# Antibody Fv variants against methionyl-tRNA synthetase

The target is methionyl-tRNA synthetase, or possibly one domain of it: MSHSEVYKWFELYFPQYAGDKVETWFQNGKNSIRIRQKNHQEFIFTFNNEGNWRFETVESFMNGLRGGKK

The starting Fv is: VH: QVQLVQSGAEVKKPGASVKVSCKASGYTFTDYPIHWVRQAPGQGLEWMGYIFPGSGFTKYAQNFQDRVTMTRDTSISTAYMELSRLRSDDTAVYYCARTGFVGGLYIGFDYWGQGTTVTVSS VL: DIVMSQSPSSLSASVGDRVTITCKSSQSLLFTQVNINYLAWYQQKPGKSPKLLIYWASSRESGVPDRFSGSGSGTDFTLTISSLQPEDFATYYCQQYKLPTTFGQGTKLEIK

Predicted starting complex, target first:
């Protein structure tokens, strides 16, 4: 899906983190976006058409990438 | 106290359009998605789509995608649903409903408008 | 789309009875990251808007009597009314909100 559609899913599920709380957001790979809050927190939101999503801090996302190398 | 108050009943001819309003009060309008759900006489609930008033972003049910437009006016805390090219089978009660949250997580629709009856007849 | 199937379509019961209504989804409603099923139950009386009863499959909305309880996970869900009261005669709907939301077809609960 497009990254704009991924953002719409994020906004629907986590509206308290969306709208006027968002400074900017941009793509983070397939079906994945990175969201920068006005309070300087950053998150990754990943969604697919099978109704699975993941919402996490950038640190948690990066740790998952490192932990996958075994 | 959270309240959603909808516009009054409408009678329309086939081929016309209808625009239903939903005025929100008692909460921050721009923080909560508003959904539109209709119910034909004697039938169940049918989801039509939502708008997030904070961004104006919408998502529509597939079978309404080509006929429905959802908008809002944040200055008066009001959401709108417009359905075009009306048919007799669009006769229904149309509800607006707010997404609810507990601990920042979605819980379904915690507050509903009173409903707006739209009758489509020749 | 996730299809929601309710059973039964209608039910006759007496005041004081224990009533069970089931809802089955065509896909799992569990979001594993938070271990929450995105499944709600609504009550609707004639001429009125639906009222949220249960969210996350088993959590009771504020102001809902404790005789209403929800259970289940994944694809199979149950609403139970432990001791039916006169005001409980209504139509009940399940709803999934994991994907674009869909409702079950409803269960009409009538007085016997």
């Amino acid at each position: 899906m497009s990254h704009s559609e991924v953002y719409k899913w994020f906004e629907l599920y986590f509206p308290q983190y969306a709208g006027d709380k968002v400074e900017t957001w941009f793509q983070n790979g397939k079906n994945s976006i990175r969201i920068r809050q006005k309070n300087h927190q950053e998150f990754i939101f990943t969604f697919n058409n099978e109704g699975n999503w993941r919402f996490e801090t950038v640190e948690s996302f990066m740790n998952g990438l490192r932990g996958g190398k075994k | 106290q959270v309240q959603l108050v909808q516009s009054g009943a409408e009678v329309k001819k086939p081929g016309a359009s209808v625009k239903v309003s939903c005025k929100a009060s008692g909460y921050t309008f721009t923080d909560y998605p508003i959904h539109w759900v209709r119910q034909a006489p004697g039938q169940g609930l049918e989801w039509m789509g939502y708008i997030f008033p904070g961004s104006g972003f919408t998502k529509y049910a597939q079978n309404f995608q080509d006929r429905v437009t959802m908008t809002r006016d944040t200055s008066i805390s009001t959401a709108y649903m417009e359905l075009s090219r009306l048919r007799s089978d669009d006769t229904a009660v149309y509800y607006c409903a707010r997404t609810g949250f507990v601990g920042g997580l979605y819980i379904g629709f915690d507050y509903w408008g009173q409903g707006t009856t739209v009758t489509v007849s020749s | 789309d996730i299809v929601m199937s309710q059973s039964p379509s209608s039910l006759s019961a007496s005041v004081g009875d224990r009533v069970t209504i089931t809802c089955k989804s065509s896909q799992s409603l569990l979001f594993t990251q938070v271990n929450i099923n995105y499944l709600a139950w609504y009550q609707q009386k004639p001429g009125k808007s639906p009222k949220l009863l249960i969210y996350w499959a088993s959590s009771r909305e504020s102001g809902v009597p404790d005789r209403f309880s929800g259970s289940g996970s994944g694809t199979d869900f149950t609403l139970t009314i432990s001791s039916l009261q006169p005001e409980d005669f209504a139509t009940y709907y399940c709803q999934q909100y994991k994907l674009p939301t869909t409702f079950g077809q409803g269960t009409k609960l009538e007085i016997k």

The site has a helical face, including target Lys8, Glu11, Leu12, Tyr13 and Pro15, and a neighbouring loop around target Trp53. The heavy chain covers most of the helical face, while the light chain meets the loop and shares target Tyr13. Numbering is sequential along each chain and follows no antibody scheme.

All structures and outcomes here are computed predictions of the interface, and none is measured. Each variant is compared with the template, meaning the best design so far.

## CDR-L1 beside target Trp53

Light-chain V34F versus the template: about equivalent in predicted binding. Both side chains rest against target Trp53. Light-chain Tyr38 gains contact with that tryptophan while light-chain Gln33 loses it, and contacts with target Tyr13 also change hands. The larger ring seems only to redistribute packing, and valine stays.

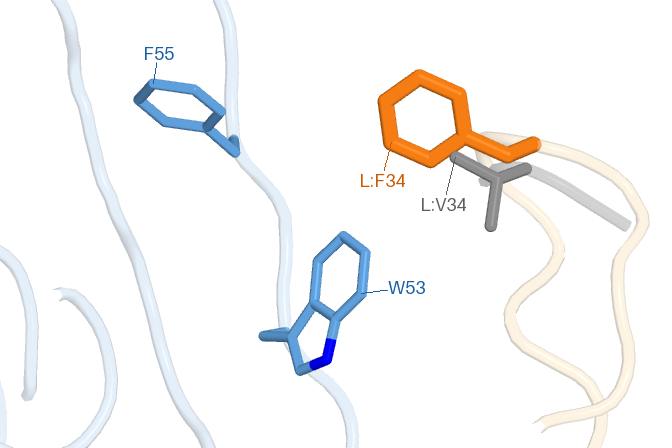
Light-chain V34F beside target Trp53 and Phe55, with the old side chain gray, the new one orange and target residues blue. In every panel, a dashed line is a polar contact in that particular model; the discussion ignores those that don't recur across predictions.

## The heavy chain on the helical face

With heavy-chain Y106I, the binder is predicted to be far looser than the template. Tyrosine lies against target Leu12 and Tyr13, whereas the isoleucine variant has no reliable placement. Branching close to the backbone may fit poorly here.

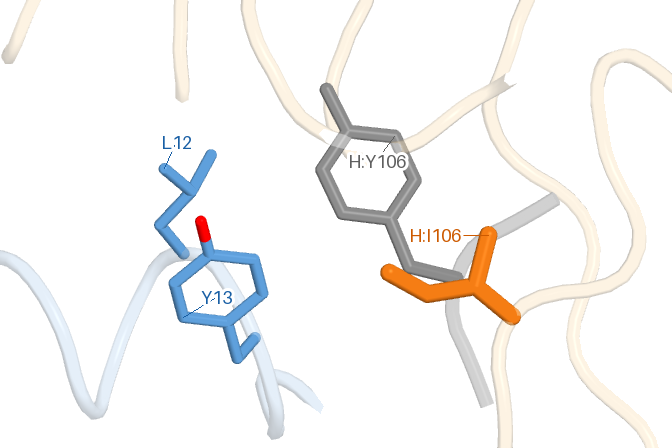
Heavy-chain Y106I with target Leu12 and Tyr13.

Heavy-chain Y106V is modelled as a strongly affinity-reducing change. No dependable complex emerges. Valine is also beta-branched and shorter still, so it probably cannot cover target Leu12 and Tyr13 as the ring does.

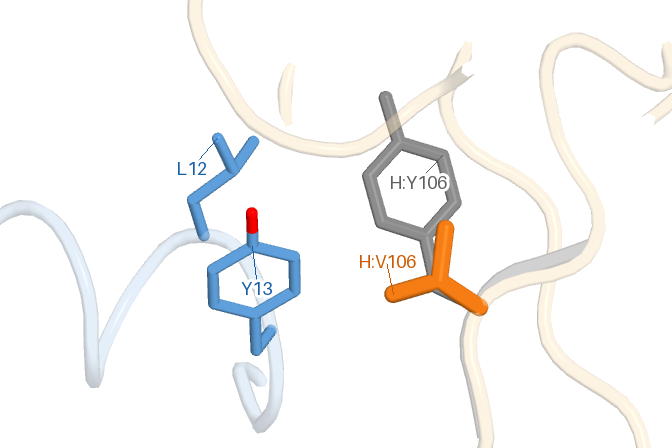
Heavy-chain Y106V laid onto the template's pose, with target Leu12 and Tyr13.

After heavy-chain F52V, the predicted interface is far less stable. This CDR-H2 phenylalanine spans target Glu11 and Pro15, and aromatic faces generally pack well on proline. The variant's binding geometry is uncertain, but valine presumably leaves much of that surface bare.

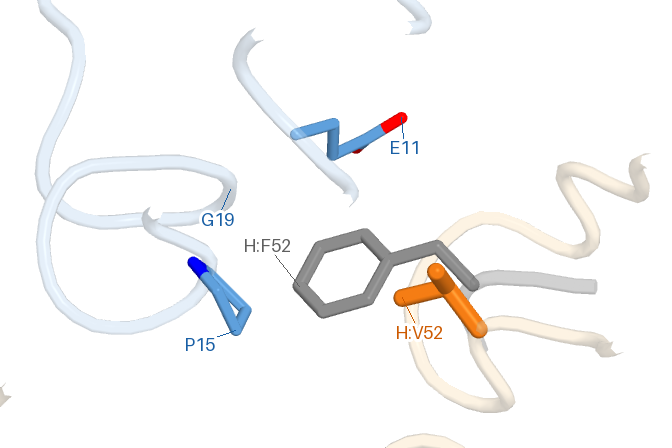
Heavy-chain F52V with target Glu11, Pro15 and Gly19.

Heavy-chain Y50F versus the template: far weaker predicted binding. The CDR-H2 tyrosine touches target Leu12 and hydrogen-bonds to the backbone of target Lys8. Only a hydroxyl is removed, which points to that bond, although the variant cannot be placed well enough to check.

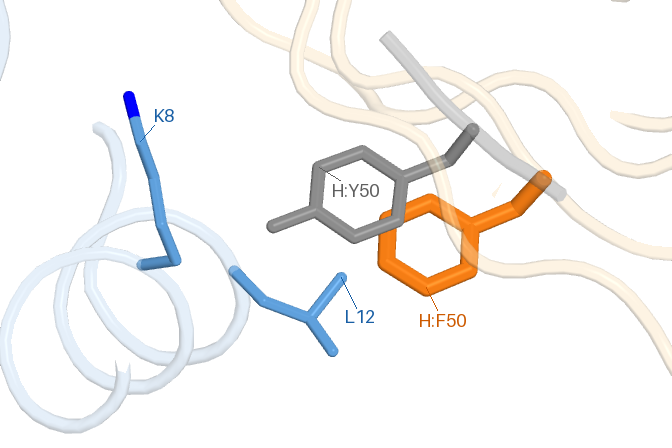
Heavy-chain Y50F with target Lys8 and Leu12.

Heavy-chain Y106R is expected to leave the binder much looser. Tyrosine's packing on target Leu12 and Tyr13 gives way to an unresolved arrangement. Arginine has ample reach, but burying its charge against these residues is probably costly.

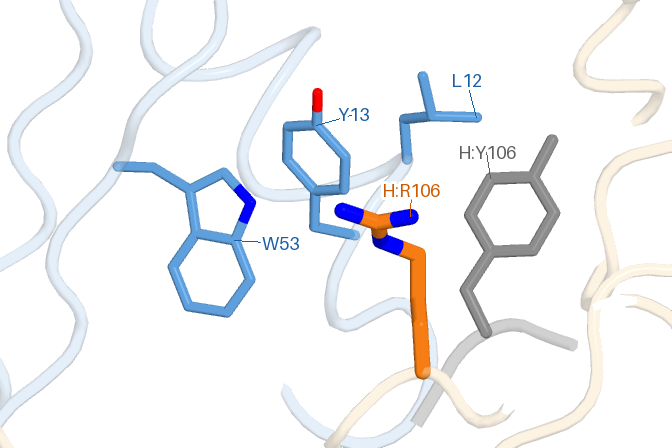
Heavy-chain Y106R with target Leu12, Tyr13 and Trp53.

Heavy-chain G104F is roughly affinity-neutral in the computed complex. Glycine's backbone hydrogen bond to target Gln16 is exchanged for ring packing on target Phe14 and Tyr17, while light-chain Phe31 loses touch with target Tyr13 and Asn52. The gains and losses appear to cancel, and the template keeps glycine.

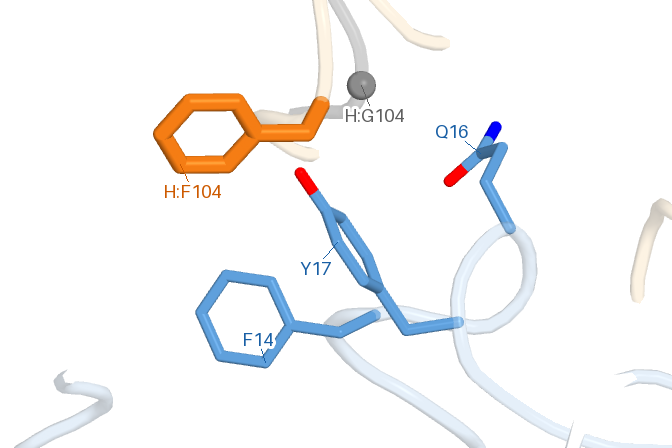
Heavy-chain G104F with target Phe14, Gln16 and Tyr17.

## The light chain between helix and loop

After light-chain F31Y, the modelled interface is much less stable. The CDR-L1 phenylalanine sits among target Tyr13, Gly51, Asn52 and Trp53. An added hydroxyl may crowd this niche or lack a partner, though there is no trustworthy pose to show which.

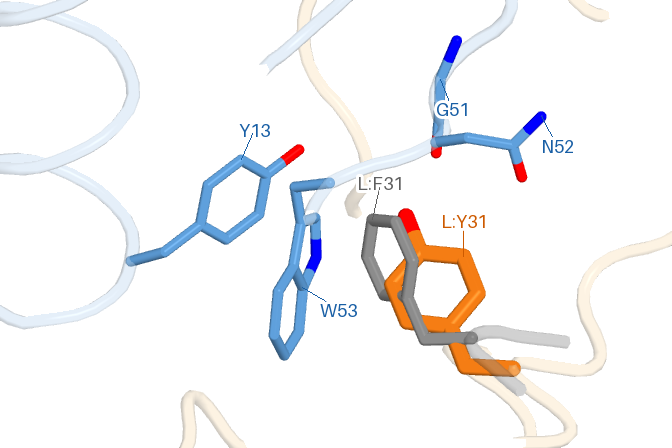
Light-chain F31Y laid onto the template's pose, with target Tyr13, Gly51, Asn52 and Trp53.

Light-chain K98T versus the template: much weaker in prediction, with no settled binding mode. The CDR-L3 lysine lies along target Gly51, and its backbone hydrogen-bonds to target Tyr13. Short, branched threonine could both lose the packing and disturb that backbone.

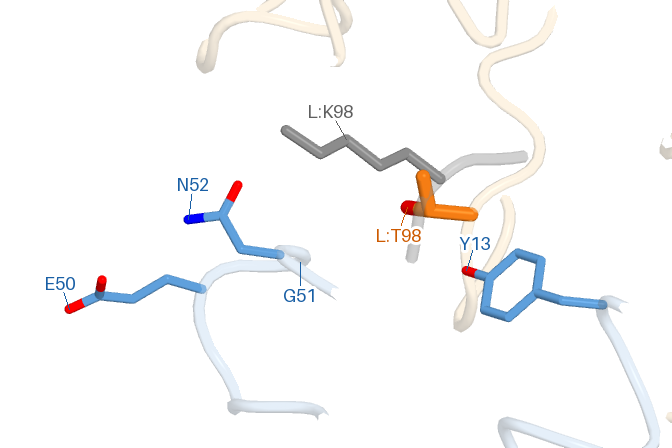
Light-chain K98T laid onto the template's pose, with target Tyr13, Glu50, Gly51 and Asn52.

## Around target Leu12 and Pro15

With heavy-chain F52Y, the binder is predicted to be far looser. The ring that covers target Glu11 and Pro15 is retained, yet the complex is no longer well defined. There may be little room for a hydroxyl at its tip.

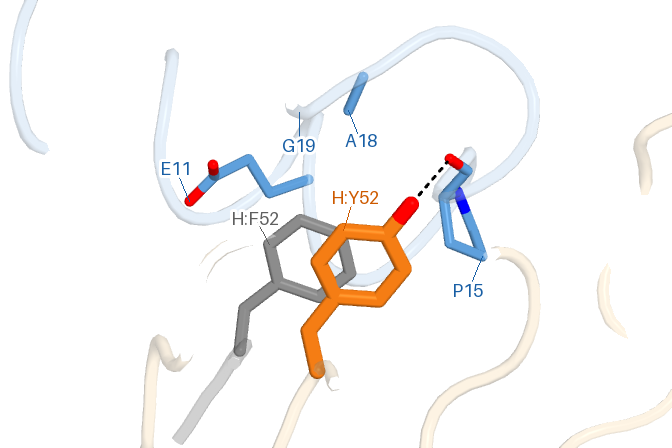
Heavy-chain F52Y with target Glu11, Pro15, Ala18 and Gly19.

Heavy-chain F101Y is a predicted affinity-enhancing change. The CDR-H3 ring stays on target Pro15 and adds a hydrogen bond to the backbone of target Leu12. Elsewhere, heavy-chain Leu105 and light-chain Tyr38 engage target Trp53, and the backbone of light-chain Tyr97 bonds to target Tyr13, while light-chain Gln33 releases target Trp53 and Phe55. The likely benefit is a hydroxyl that finds a partner without sacrificing the ring's packing. This variant becomes the template.

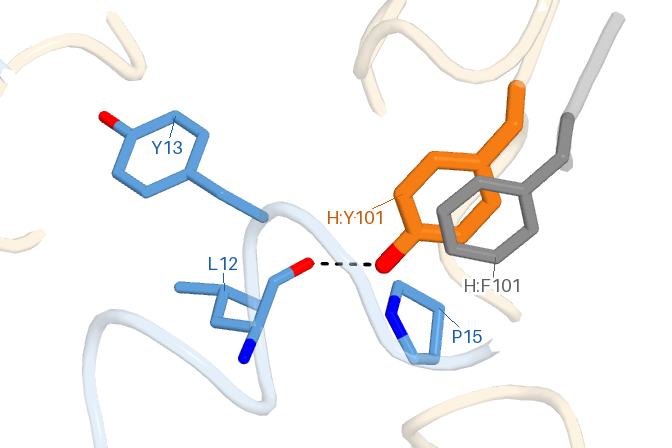
Heavy-chain F101Y with target Leu12, Tyr13 and Pro15.

After heavy-chain Y106P, the interface is expected to be far less stable. No convincing pose replaces tyrosine's contact with target Leu12 and Tyr13. Proline has little reach and restricts the backbone, so it may also distort CDR-H3.

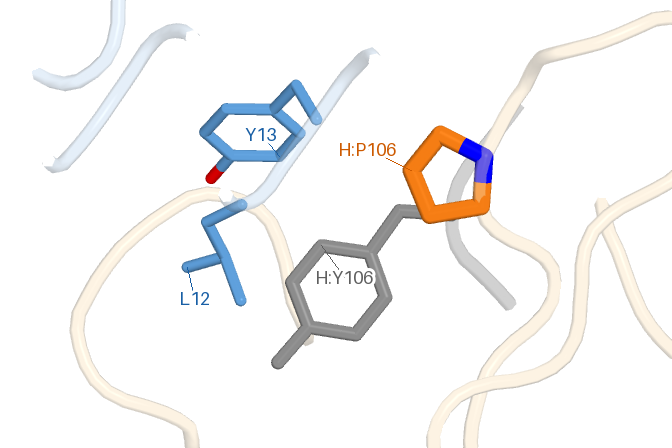
Heavy-chain Y106P with target Leu12 and Tyr13.

Heavy-chain Y106L versus the template: about equal in computed affinity. Leucine keeps the packing on target Leu12 and Tyr13, although heavy-chain Pro33 loses target Pro15 and light-chain Tyr97 loses its bond to target Tyr13. An aromatic ring thus seems dispensable, given hydrophobic reach without beta-branching. The comparison with isoleucine and valine is imperfect, since those variants lack heavy-chain F101Y. Tyrosine stays.

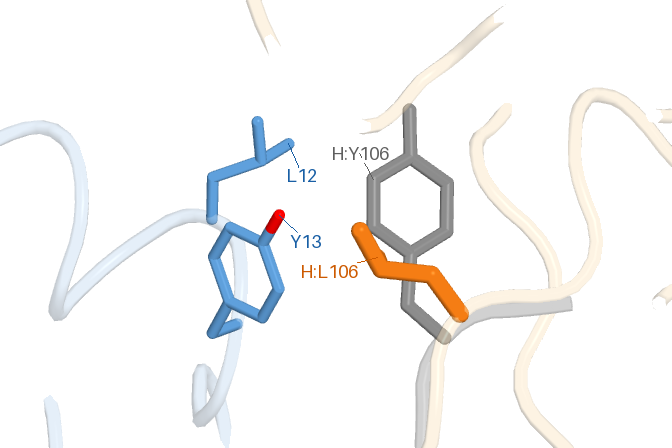
Heavy-chain Y106L with target Leu12 and Tyr13.

Heavy-chain F52L gives a much looser binder in the model. In this template, phenylalanine touches target Ala18 as well as Glu11 and Pro15, while the leucine variant cannot be positioned reliably. Hydrophobicity alone apparently does not substitute for a flat ring here.

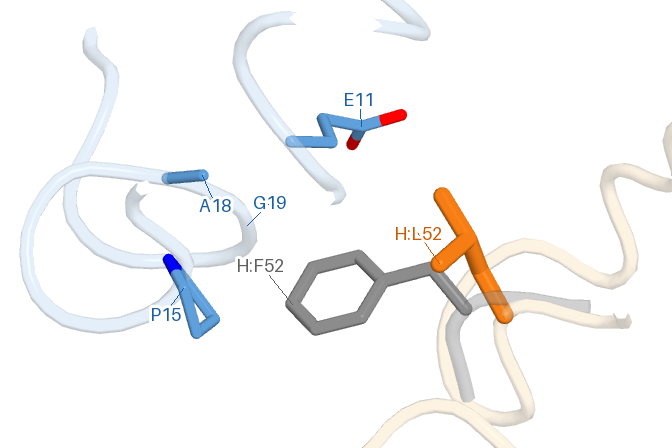
Heavy-chain F52L with target Glu11, Pro15, Ala18 and Gly19.

## CDR-L1 along target Asn52

Light-chain F31I is predicted to be strongly affinity-enhancing. Phenylalanine here contacts target Asn52 and Trp53, and isoleucine keeps only Trp53. However, neighbouring light-chain Thr32 now hydrogen-bonds to target Asn52 through both backbone and side chain, and heavy-chain Leu105 reaches target Phe14. Bonds from light-chain Tyr38 to target Trp53 and from light-chain Lys98 to target Asn52 disappear. The smaller residue plausibly lets CDR-L1 settle against the target loop, which would also fit the result with bulkier tyrosine. The replacement is carried forward alongside heavy-chain F101Y.

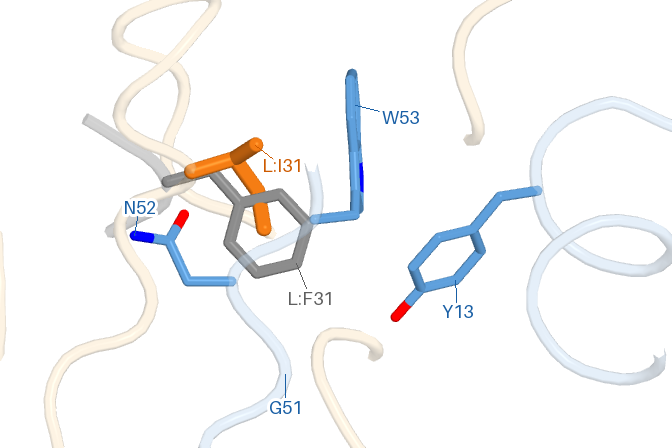
Light-chain F31I with target Tyr13, Gly51, Asn52 and Trp53.

## CDR-H2 around target Glu11

After heavy-chain F52H, the computed interface is less stable. Histidine holds on to target Glu11 but loses Pro15, and heavy-chain Tyr50 loses its bond to the backbone of target Lys8. New hydrogen bonds, from the heavy-chain Gly104 backbone to target Gln16 and from light-chain Tyr38 to target Trp53, apparently do not compensate. A smaller, more polar ring seems a poorer match for proline, and phenylalanine stays.

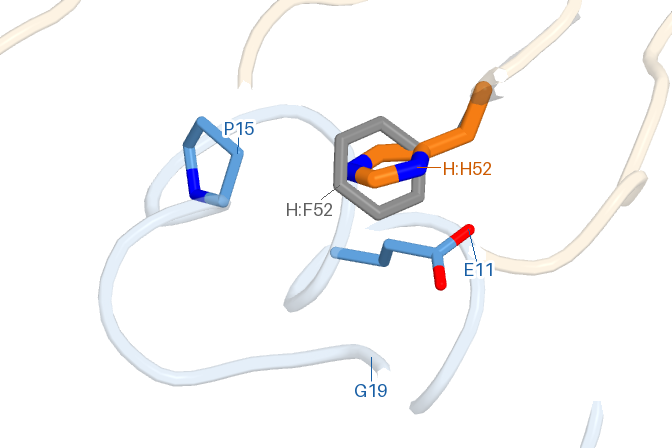
Heavy-chain F52H with target Glu11, Pro15 and Gly19.

Heavy-chain F57S versus the template: stronger predicted binding. Phenylalanine leans on target Tyr7 and Glu11, whereas serine hydrogen-bonds to that glutamate, as heavy-chain Ser55 does. A small donor probably suits the carboxylate better than a nonpolar ring. This replacement joins the template.

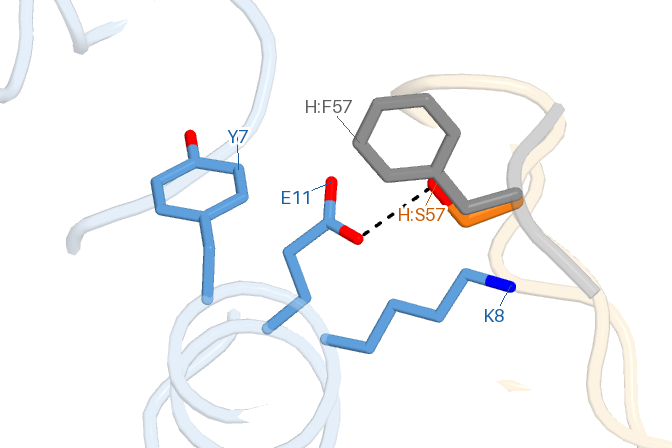
Heavy-chain F57S with target Tyr7, Lys8 and Glu11.

## The interface as a whole

The best design combines heavy-chain F57S/F101Y with light-chain F31I. Its interface is confidently modelled, and it is predicted to bind far better than the start.

Its sequence is: VH: QVQLVQSGAEVKKPGASVKVSCKASGYTFTDYPIHWVRQAPGQGLEWMGYIFPGSGSTKYAQNFQDRVTMTRDTSISTAYMELSRLRSDDTAVYYCARTGYVGGLYIGFDYWGQGTTVTVSS VL: DIVMSQSPSSLSASVGDRVTITCKSSQSLLITQVNINYLAWYQQKPGKSPKLLIYWASSRESGVPDRFSGSGSGTDFTLTISSLQPEDFATYYCQQYKLPTTFGQGTKLEIK

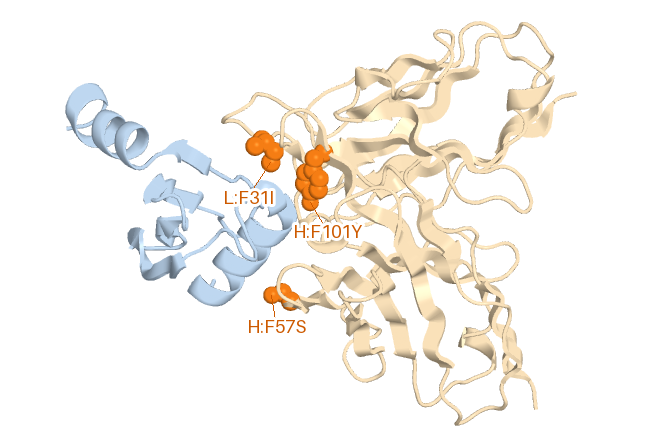
The whole final complex, with the target pale blue, the binder pale orange and side chains that differ from the start as orange spheres.

On the helical face, the predictions favor close hydrophobic cover of target Leu12, Tyr13 and Pro15. Heavy-chain position 52 prefers phenylalanine to valine, leucine, tyrosine or histidine. Heavy-chain position 106 accepts tyrosine or leucine, while the beta-branched residues, arginine and proline fare badly. Tyrosine is favored over phenylalanine at heavy-chain positions 101 and 50. A hydrogen bond to the target backbone plausibly explains the former, but the latter's bond is absent from the best design, so its explanation remains open.

The charged residues on that face favor polar partners: heavy-chain Ser55 and Ser57 serve target Glu11. Salt bridges from heavy-chain Asp31 to target Lys21 and from heavy-chain Lys59 to target Glu5 are also present, though no variant tests them.

At the loop around target Asn52 and Trp53, the predictions favor isoleucine over an aromatic ring at light-chain position 31, with light-chain Thr32 supplying hydrogen bonds, and lysine over threonine at light-chain position 98. Extra bulk at light-chain position 34 or heavy-chain position 104 brings no predicted gain, and added hydroxyls look best avoided unless they have both room and a partner.